# Tuning a minibinder against an ABM domain-containing protein

The target is an ABM domain-containing protein.

Target sequence: MSFGAETPFILLARLQVKPDKVQEYLLLAAKTDKAVEDSEPGMIHHTFDQDSEDPLCFVWSEVYKNDEAFLAHLANPPVEEYLQGHAELGDNFTVEVYGTVGDKCKTAMEETGLPLKIFESKLGYSRV

Starting minibinder: LSEEEREIIRESIKEANFLKWFVAYILGRVGDLGLEDEATQQIKRDLKEIIEDFKIIIAILAAQ

Here is the predicted structure of the unmutated complex.
């Protein structure tokens, strides 16, 4: 399988919610999830997952169809609004990418100013 | 623009976004104090304004 700008990748956005803010955070997350679902057909998996052993630790689990899907996600105004809300209610926001992305997409990821780690694909396949 | 100039712009956008997030975290910390006095409320308004200024800076850089 050839990996690049036209192939899917996984993004995990890890974060911590401040003590006593989980209910308020879940309202913010639900609003953002709905907006993304309604407007981003290239986001083919989007869940907000709680650590079973740490109730303040969460991950956004995301699968993007391709680079264009990610660029659309960054350009979507609810996403910036969410990140502002996260800064108020949470902490320690980090991004991990599992897959190969093109240079334009990688640059856009870096320009977010968020901590970022990329694991590039060496082999495998995707059926999405 | 030269490739060197484009790289400077990309790094500047990254740094401006980082600073915007940092100010947003400070605003959250101030809010956590739960103080209702006018001086504290003014500080919160000022931090929100700084965040908006960073958004403008980023937009200007991105248009280059």
């Amino acid at each position: 399988m050839s990996f690049g700008a036209e192939t899917p990748f996984i993004l995990l956005a890890r974060l911590q919610v401040k003590p006593d803010k989980v209910q308020e955070y879940l309202l913010l997350a639900a609003k953002t999830d709905k907006a993304v679902e309604d407007s981003e057909p290239g986001m083919i998996h989007h869940t907000f997952d709680q650590d079973s052993e740490d109730p303040l630790c969460f991950v956004w689990s995301e699968v993007y169809k391709n680079d264009e899907a990610f660029l659309a996600h960054l350009a979507n105004p609810p996403v910036e609004e969410y990140l502002q809300g996260h800064a108020e209610l949470g902490d320690n926001f980090t991004v991990e990418v599992y897959g190969t992305v093109g240079d334009k997409c990688k640059t856009a990821m870096e320009e977010t100013g968020l901590p970022l780690k990329i694991f590039e694909s060496k082999l495998g396949y995707s059926r999405v | 623009l030269s490739e060197e100039e484009r790289e400077i712009i990309r790094e500047s956008i990254k740094e401006a976004n980082f600073l915007k997030w940092f100010v947003a975290y400070i605003l959250g910390r101030v809010g956590d104090l739960g103080l209702e006095d006018e001086a504290t409320q003014q500080i919160k308004r000022d931090l929100k304004e700084i965040i908006e200024d960073f958004k403008i800076i980023i937009a200007i850089l991105a248009a280059q």

All structures and outcomes here are computed predictions, not experimental measurements.

## 1. Arginine 10 to histidine, glycine 31 to lysine

Changing the binder's arginine 10 to histidine and glycine 31 to lysine gives a far better predicted binder than the starting design.

Both sit on the first helix. Arg10 only rests against the target's Thr107, while His10 also lies against Glu110 and Glu111 and hydrogen bonds to them. Gly31 has no steady contact, but Lys31 forms a salt bridge with target Glu88. Elsewhere, binder Asp32 gains a salt bridge to target Lys21, and binder Tyr25 draws away from target His86 and Ala87.

Both mutations offer partners to acidic side chains, so either could account for the gain. This mutant becomes the template, the best design so far, on which further mutations are made.

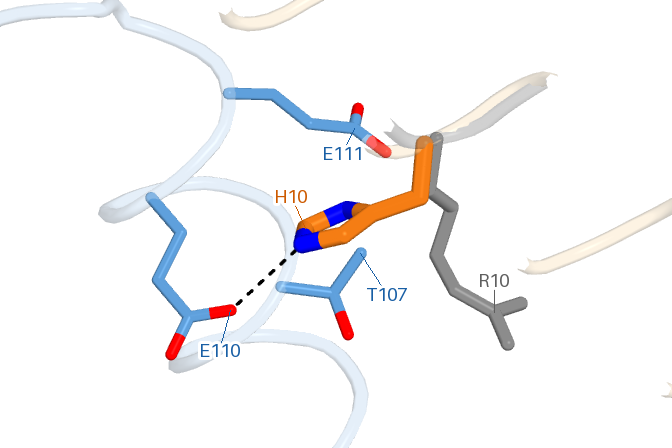
Arginine 10 to histidine, with the old side chain in gray, the new one in orange, and target Thr107, Glu110 and Glu111 in blue. Only one of the repeated predictions is pictured each time, with dashes for its possible hydrogen bonds; the text follows the consensus of the predictions, so the two can differ.

## 2. Phenylalanine 18 to glutamine, arginine 29 to aspartate

Between the template and the mutant with phenylalanine 18 to glutamine and arginine 29 to aspartate, the prediction has no clear preference.

Gln18 settles against the target's loop residue Gly113, which Phe18 only grazes. Asp29 makes a salt bridge with target Lys18, where arginine offered a like charge. Binder Tyr25 regains its contacts with target His86 and Ala87, but binder Lys20 and Trp21 lose theirs with target Glu80 and Gln84, respectively. Gains and losses may simply cancel, and the template stays.

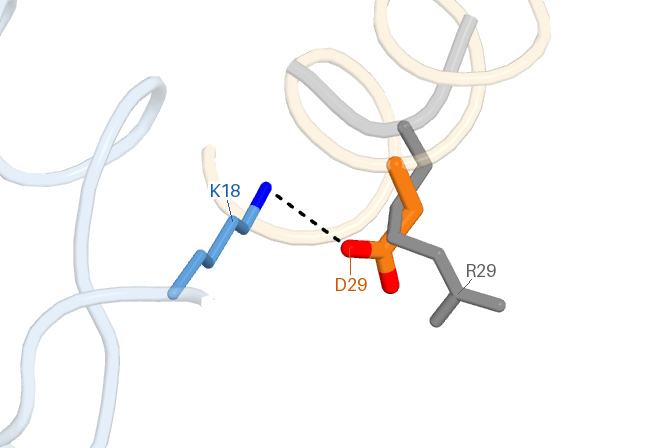
Arginine 29 to aspartate, beside target Lys18.

## 3. Tyrosine 25 to lysine

For tyrosine 25 to lysine, computed binding is far weaker than the template's.

Tyr25 only brushes the target's Ala87 and Asp91, yet the mutant cannot be placed reliably on the target. Such light contacts do not explain the loss. One possibility is that another positive charge is unwelcome near binder Arg29 and target Lys18.

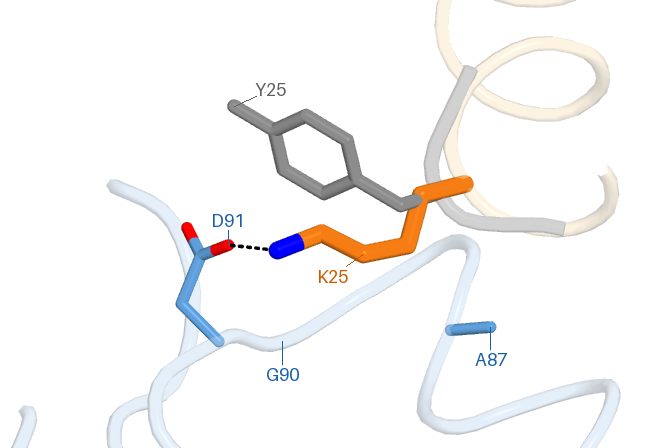
Tyrosine 25 to lysine, with target Ala87, Gly90 and Asp91.

## 4. Leucine 27 to arginine, arginine 29 to lysine

With leucine 27 changed to arginine and arginine 29 to lysine, the complex is expected to form much less readily.

In the template, Leu27 lies against target Glu88 and Arg29 just reaches target Lys18. An arginine near a glutamate looks attractive on paper, but no dependable bound structure emerges, and the loss cannot be assigned to either mutation.

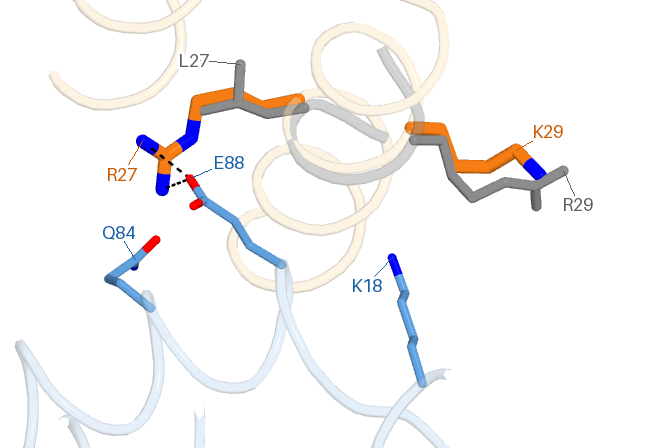
Leucine 27 to arginine and arginine 29 to lysine, with target Lys18, Gln84 and Glu88.

## 5. Phenylalanine 18 to valine, aspartate 32 to glutamine

This mutant combines phenylalanine 18 to valine with aspartate 32 to glutamine. The predicted outcome is a large loss of affinity.

Phe18 hardly meets the target, whereas Asp32 forms salt bridges with its loop residues Lys18 and Lys21. Neutral glutamine cannot supply that charge pairing, making it the likelier culprit. Still, the mutant's binding geometry is uncertain, and valine, a poor helix former, may contribute.

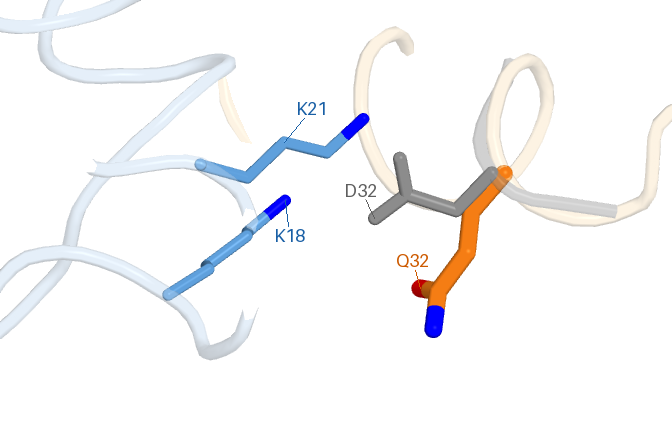
Aspartate 32 to glutamine, overlaid on the template's pose, with target Lys18 and Lys21.

## 6. Histidine 10 to leucine, asparagine 17 to threonine

Against the template, histidine 10 to leucine plus asparagine 17 to threonine comes out far worse in the prediction.

Leucine cannot make His10's hydrogen bonds to target Glu110 and Glu111. Asn17 hydrogen bonds to the backbone of target Glu111 and rests on Thr112, and threonine may be too short to do the same. The mutant finds no convincing placement, perhaps because both mutations disturb the same polar patch.

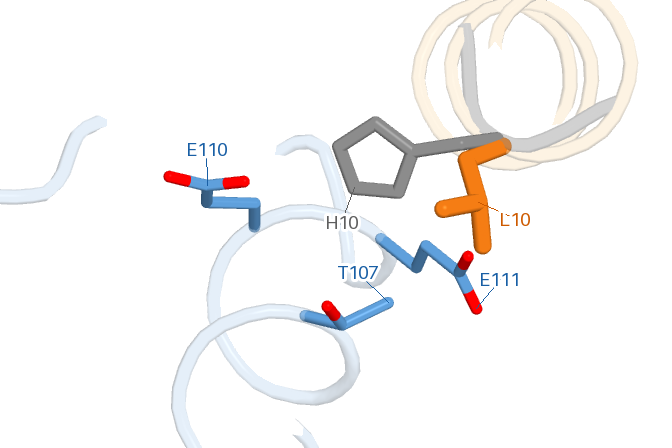
Histidine 10 to leucine, overlaid on the template's pose, with target Thr107, Glu110 and Glu111.

## 7. Asparagine 17 to glutamine, lysine 55 to histidine

Set beside a mutant carrying asparagine 17 to glutamine and lysine 55 to histidine, the template is by far the better predicted binder.

Glutamine keeps Asn17's amide but carries it one carbon farther out, which could spoil the hydrogen bond to the target's backbone. Lys55, on the binder's second helix, only skims target Glu80 and Gln84. That points toward position 17, though there is no trustworthy bound structure and the mutations come together.

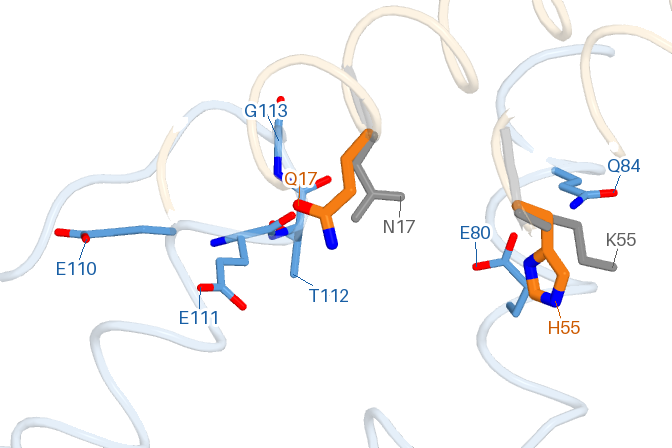
Asparagine 17 to glutamine and lysine 55 to histidine, overlaid on the template's pose, with target Glu80, Gln84 and Glu110 through Gly113.

## 8. Alanine 62 to lysine

Computed binding is tighter with alanine 62 to lysine.

Ala62, near the end of the second helix, makes no lasting contact. The longer Lys62 just reaches target Glu111. There is no salt bridge, so the benefit may come from looser attraction to this acidic patch. The template now includes Lys62.

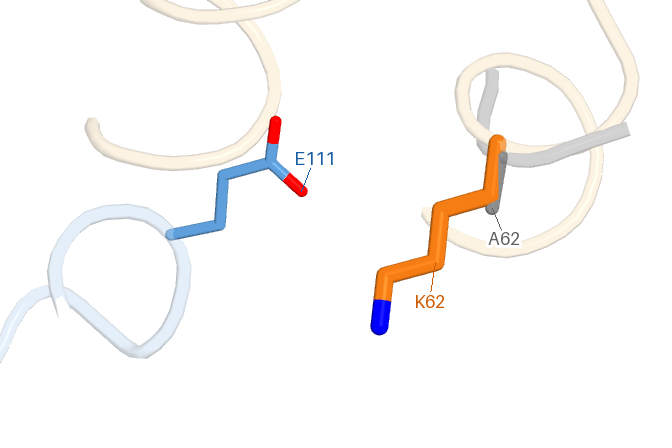
Alanine 62 to lysine, near target Glu111.

## 9. Glycine 28 to histidine

Upon mutating glycine 28 to histidine, the complex is predicted to form far less readily.

Gly28 lightly touches target Lys18 and Glu88. His28 presses against target Ala87 and Glu88, and binder Lys31 loses its salt bridge to that glutamate. Added contacts from binder Phe18 to target Gly113, and from binder Tyr25 to target His86, do not compensate. The ring probably crowds a spot where the proteins need to approach closely.

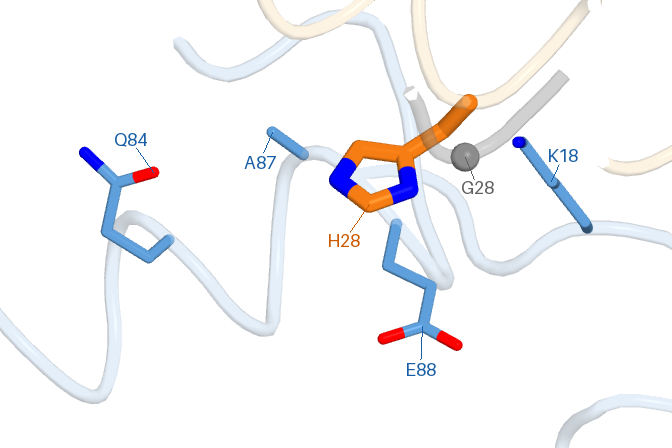
Glycine 28 to histidine, with target Lys18, Gln84, Ala87 and Glu88.

## 10. Lysine 62 to glutamate

For lysine 62 to glutamate, the prediction is a large drop in affinity.

Where Lys62 offers target Glu111 an opposite charge, Glu62 puts a like charge close by. Repulsion is the natural reading, and it agrees with lysine's advantage over alanine. Even a residue at the fringe of an interface can matter through its charge.

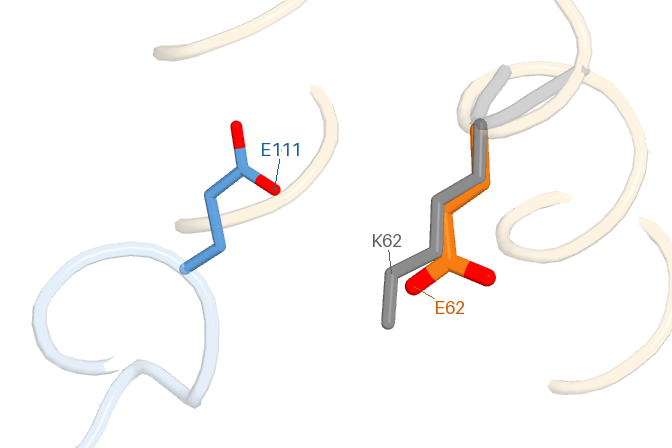
Lysine 62 to glutamate, near target Glu111.

## 11. Alanine 24 to valine, aspartate 32 to phenylalanine

Alanine 24 to valine, paired with aspartate 32 to phenylalanine, is modelled as worse than the template.

Val24 sits more firmly on target Ala87 than alanine does. Phe32 leans on target Pro19 but gives up the salt bridges to Lys18 and Lys21 in the same loop. Binder Phe18 and Tyr25 gain contacts, while binder Lys20 loses its bridge to target Glu80. Exchanging charge pairs for nonpolar contact appears to be a poor trade here.

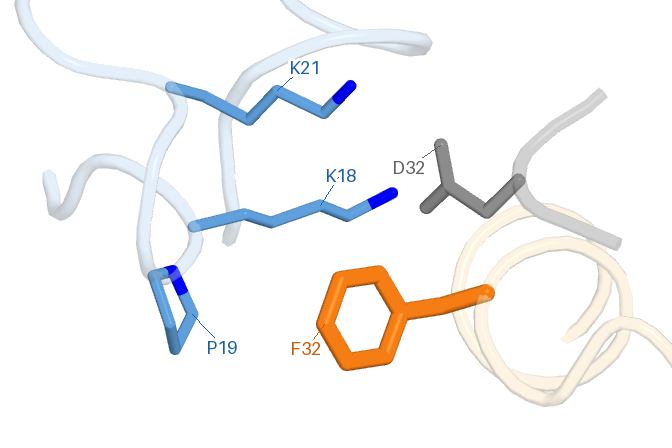
Aspartate 32 to phenylalanine, with target Lys18, Pro19 and Lys21.

## 12. Tyrosine 25 to lysine, arginine 29 to aspartate

Of the template and the mutant with tyrosine 25 to lysine and arginine 29 to aspartate, the better predicted binder is the mutant.

Lys25, like tyrosine, only grazes target Ala87 and Asp91, while Asp29 gains a salt bridge with target Lys18. Both mutations join the template.

Context matters: Lys25 alone is far worse in mutant 3, and Asp29 with Gln18 makes little difference in mutant 2. Positions 25 and 29 are about a helical turn apart, so aspartate may give Lys25 a friendlier neighbor than arginine does. Those earlier mutants also lack Lys62, so the comparison is imperfect.

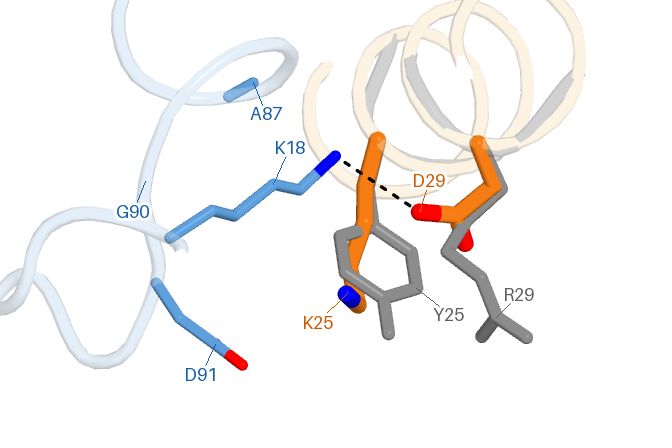
Tyrosine 25 to lysine and arginine 29 to aspartate, with target Lys18, Ala87, Gly90 and Asp91.

## 13. Lysine 14 to arginine, lysine 20 to methionine

Lysine 14 to arginine together with lysine 20 to methionine gives weaker computed binding.

Arg14 rests on target Glu110 just as lysine does. Met20, however, loses the salt bridge to target Glu80 and scarcely reaches Gln84. Binder Lys55 picks up Glu80 instead, and binder Lys31 replaces Leu27 in packing against target Glu88. The missing charge at position 20 is the likelier cause, though it is not tested alone.

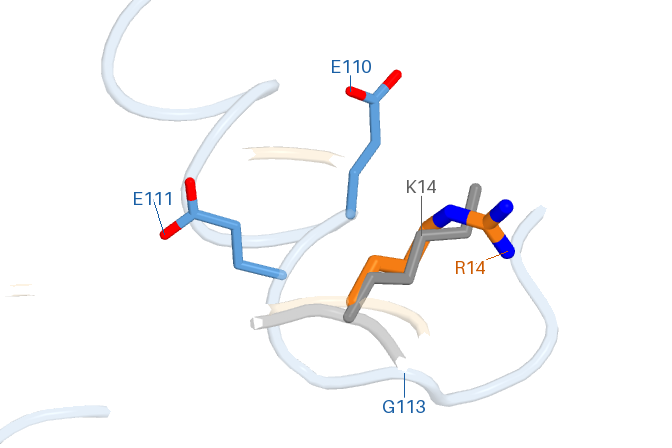
Lysine 14 to arginine, with target Glu110, Glu111 and Gly113.

## 14. Histidine 10 to arginine

On returning histidine 10 to arginine, the complex is expected to form less readily.

Arg10 keeps the contact with target Thr107 but loses the packing and hydrogen bonds at Glu110 and Glu111. This isolates part of mutant 1 and shows that histidine helps in its own right. Its fit seems to count for more than arginine's positive charge.

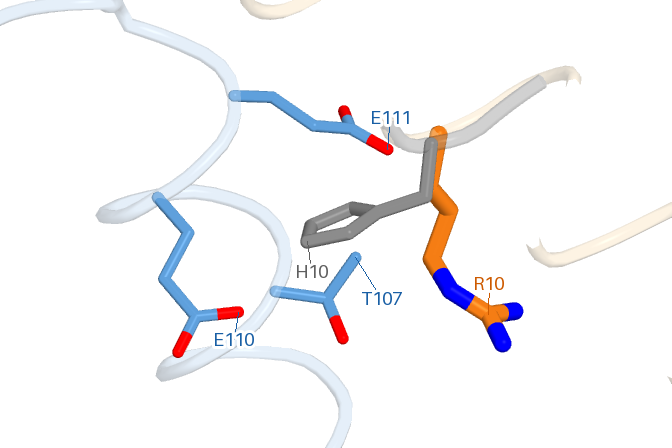
Histidine 10 to arginine, with target Thr107, Glu110 and Glu111.

## 15. Asparagine 17 to arginine

Here the mutation is asparagine 17 to arginine, and predicted affinity falls sharply.

Arg17 still touches target Thr112 and even forms a salt bridge with Glu80. But the hydrogen bond to the backbone of target Glu111 disappears, and binder Leu27 comes off target Glu88. Along with the threonine and glutamine mutants, this suggests that the site needs asparagine's particular reach.

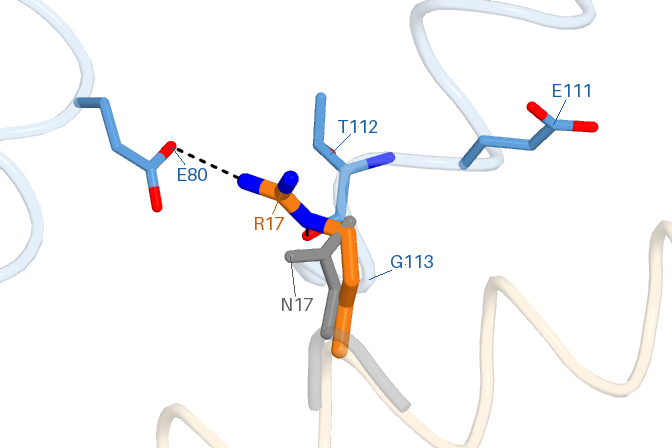
Asparagine 17 to arginine, with target Glu80, Glu111, Thr112 and Gly113.

## 16. Lysine 25 to tryptophan, lysine 55 to isoleucine

Relative to the template, lysine 25 to tryptophan with lysine 55 to isoleucine is predicted to be far worse.

For all its bulk, Trp25 still only skims target Ala87 and Asp91, and Ile55 has no steady contact. Binder Trp21 gains packing on target Leu114, but binder Leu27 leaves target Glu88, and binder Asp32 loses its bridge to target Lys21. Both mutations remove positive charge near acidic target residues, which may underlie the loss.

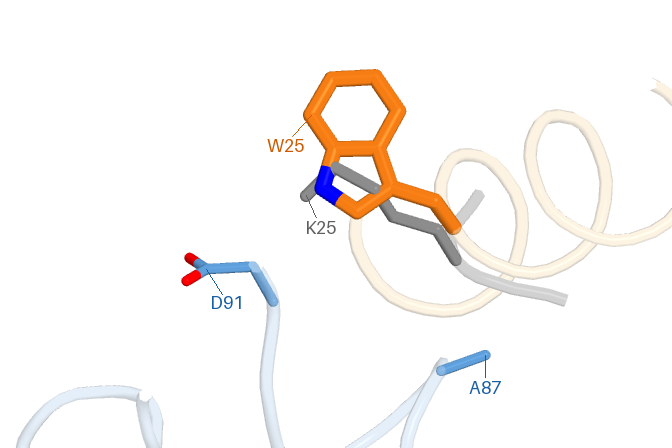
Lysine 25 to tryptophan, with target Ala87 and Asp91.

## 17. Lysine 25 to leucine, lysine 31 to asparagine

Given the template and a mutant with lysine 25 to leucine and lysine 31 to asparagine, the prediction strongly prefers the template.

Leu25 nestles against target Ala87, but Asn31 offers target Glu88 only a hydrogen bond in place of a salt bridge, and binder Leu27 slips off that glutamate. A looser hold on Glu88 is a plausible cause, though the charge lost at position 25 may also count.

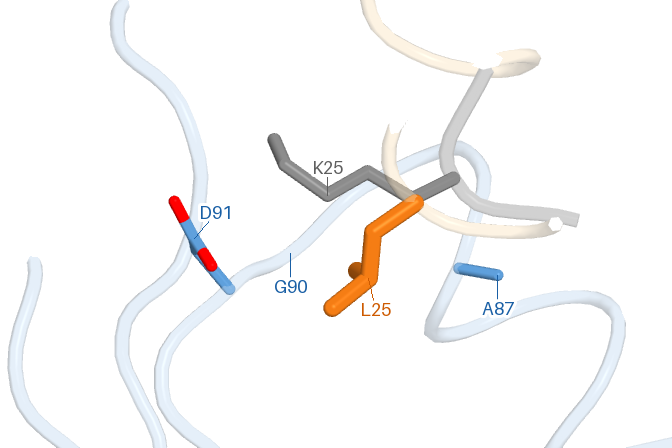
Lysine 25 to leucine, with target Ala87, Gly90 and Asp91.

## What this target wants from a binder

The best design in the series is mutant 12, predicted to bind far better than the start, with a confidently modelled interface. It carries forward His10, Lys25, Asp29, Lys31 and Lys62.

Final sequence: LSEEEREIIHESIKEANFLKWFVAKILGDVKDLGLEDEATQQIKRDLKEIIEDFKIIIAILKAQ

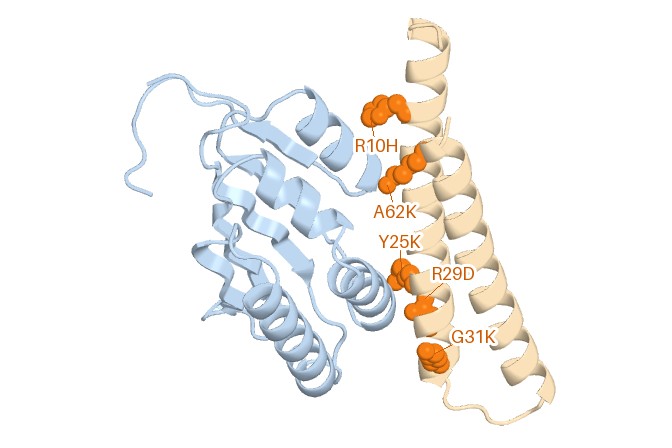
The final complex, with the target in pale blue, the binder in pale orange, and side chains that differ from the start as orange spheres.

The binder's first helix carries the interface. Facing the target's stretch from Thr107 to Thr112, the predictions favor precisely sized hydrogen bonding groups: histidine at 10 and asparagine at 17. Binder Ile13 and Lys14 add packing there. Binder Trp21 lies on target Leu83 and Gln84 and hydrogen bonds to the Thr112 backbone, though it is never varied.

Elsewhere, the predictions favor matching charges. Binder lysines at 20, 31 and 62 face target Glu80, Glu88 and Glu111, with binder Leu27 also resting on Glu88. Binder Asp29 pairs with target Lys18, and binder Asp32 with target Lys18 and Lys21. Lysine at 25 is favored only in the company of Asp29. Several of these preferences rest on paired mutations and are therefore less certain.

The predictions argue against bulk at binder position 28, a negative charge at 62, replacing Asn17, and giving up salt bridges for extra nonpolar contact.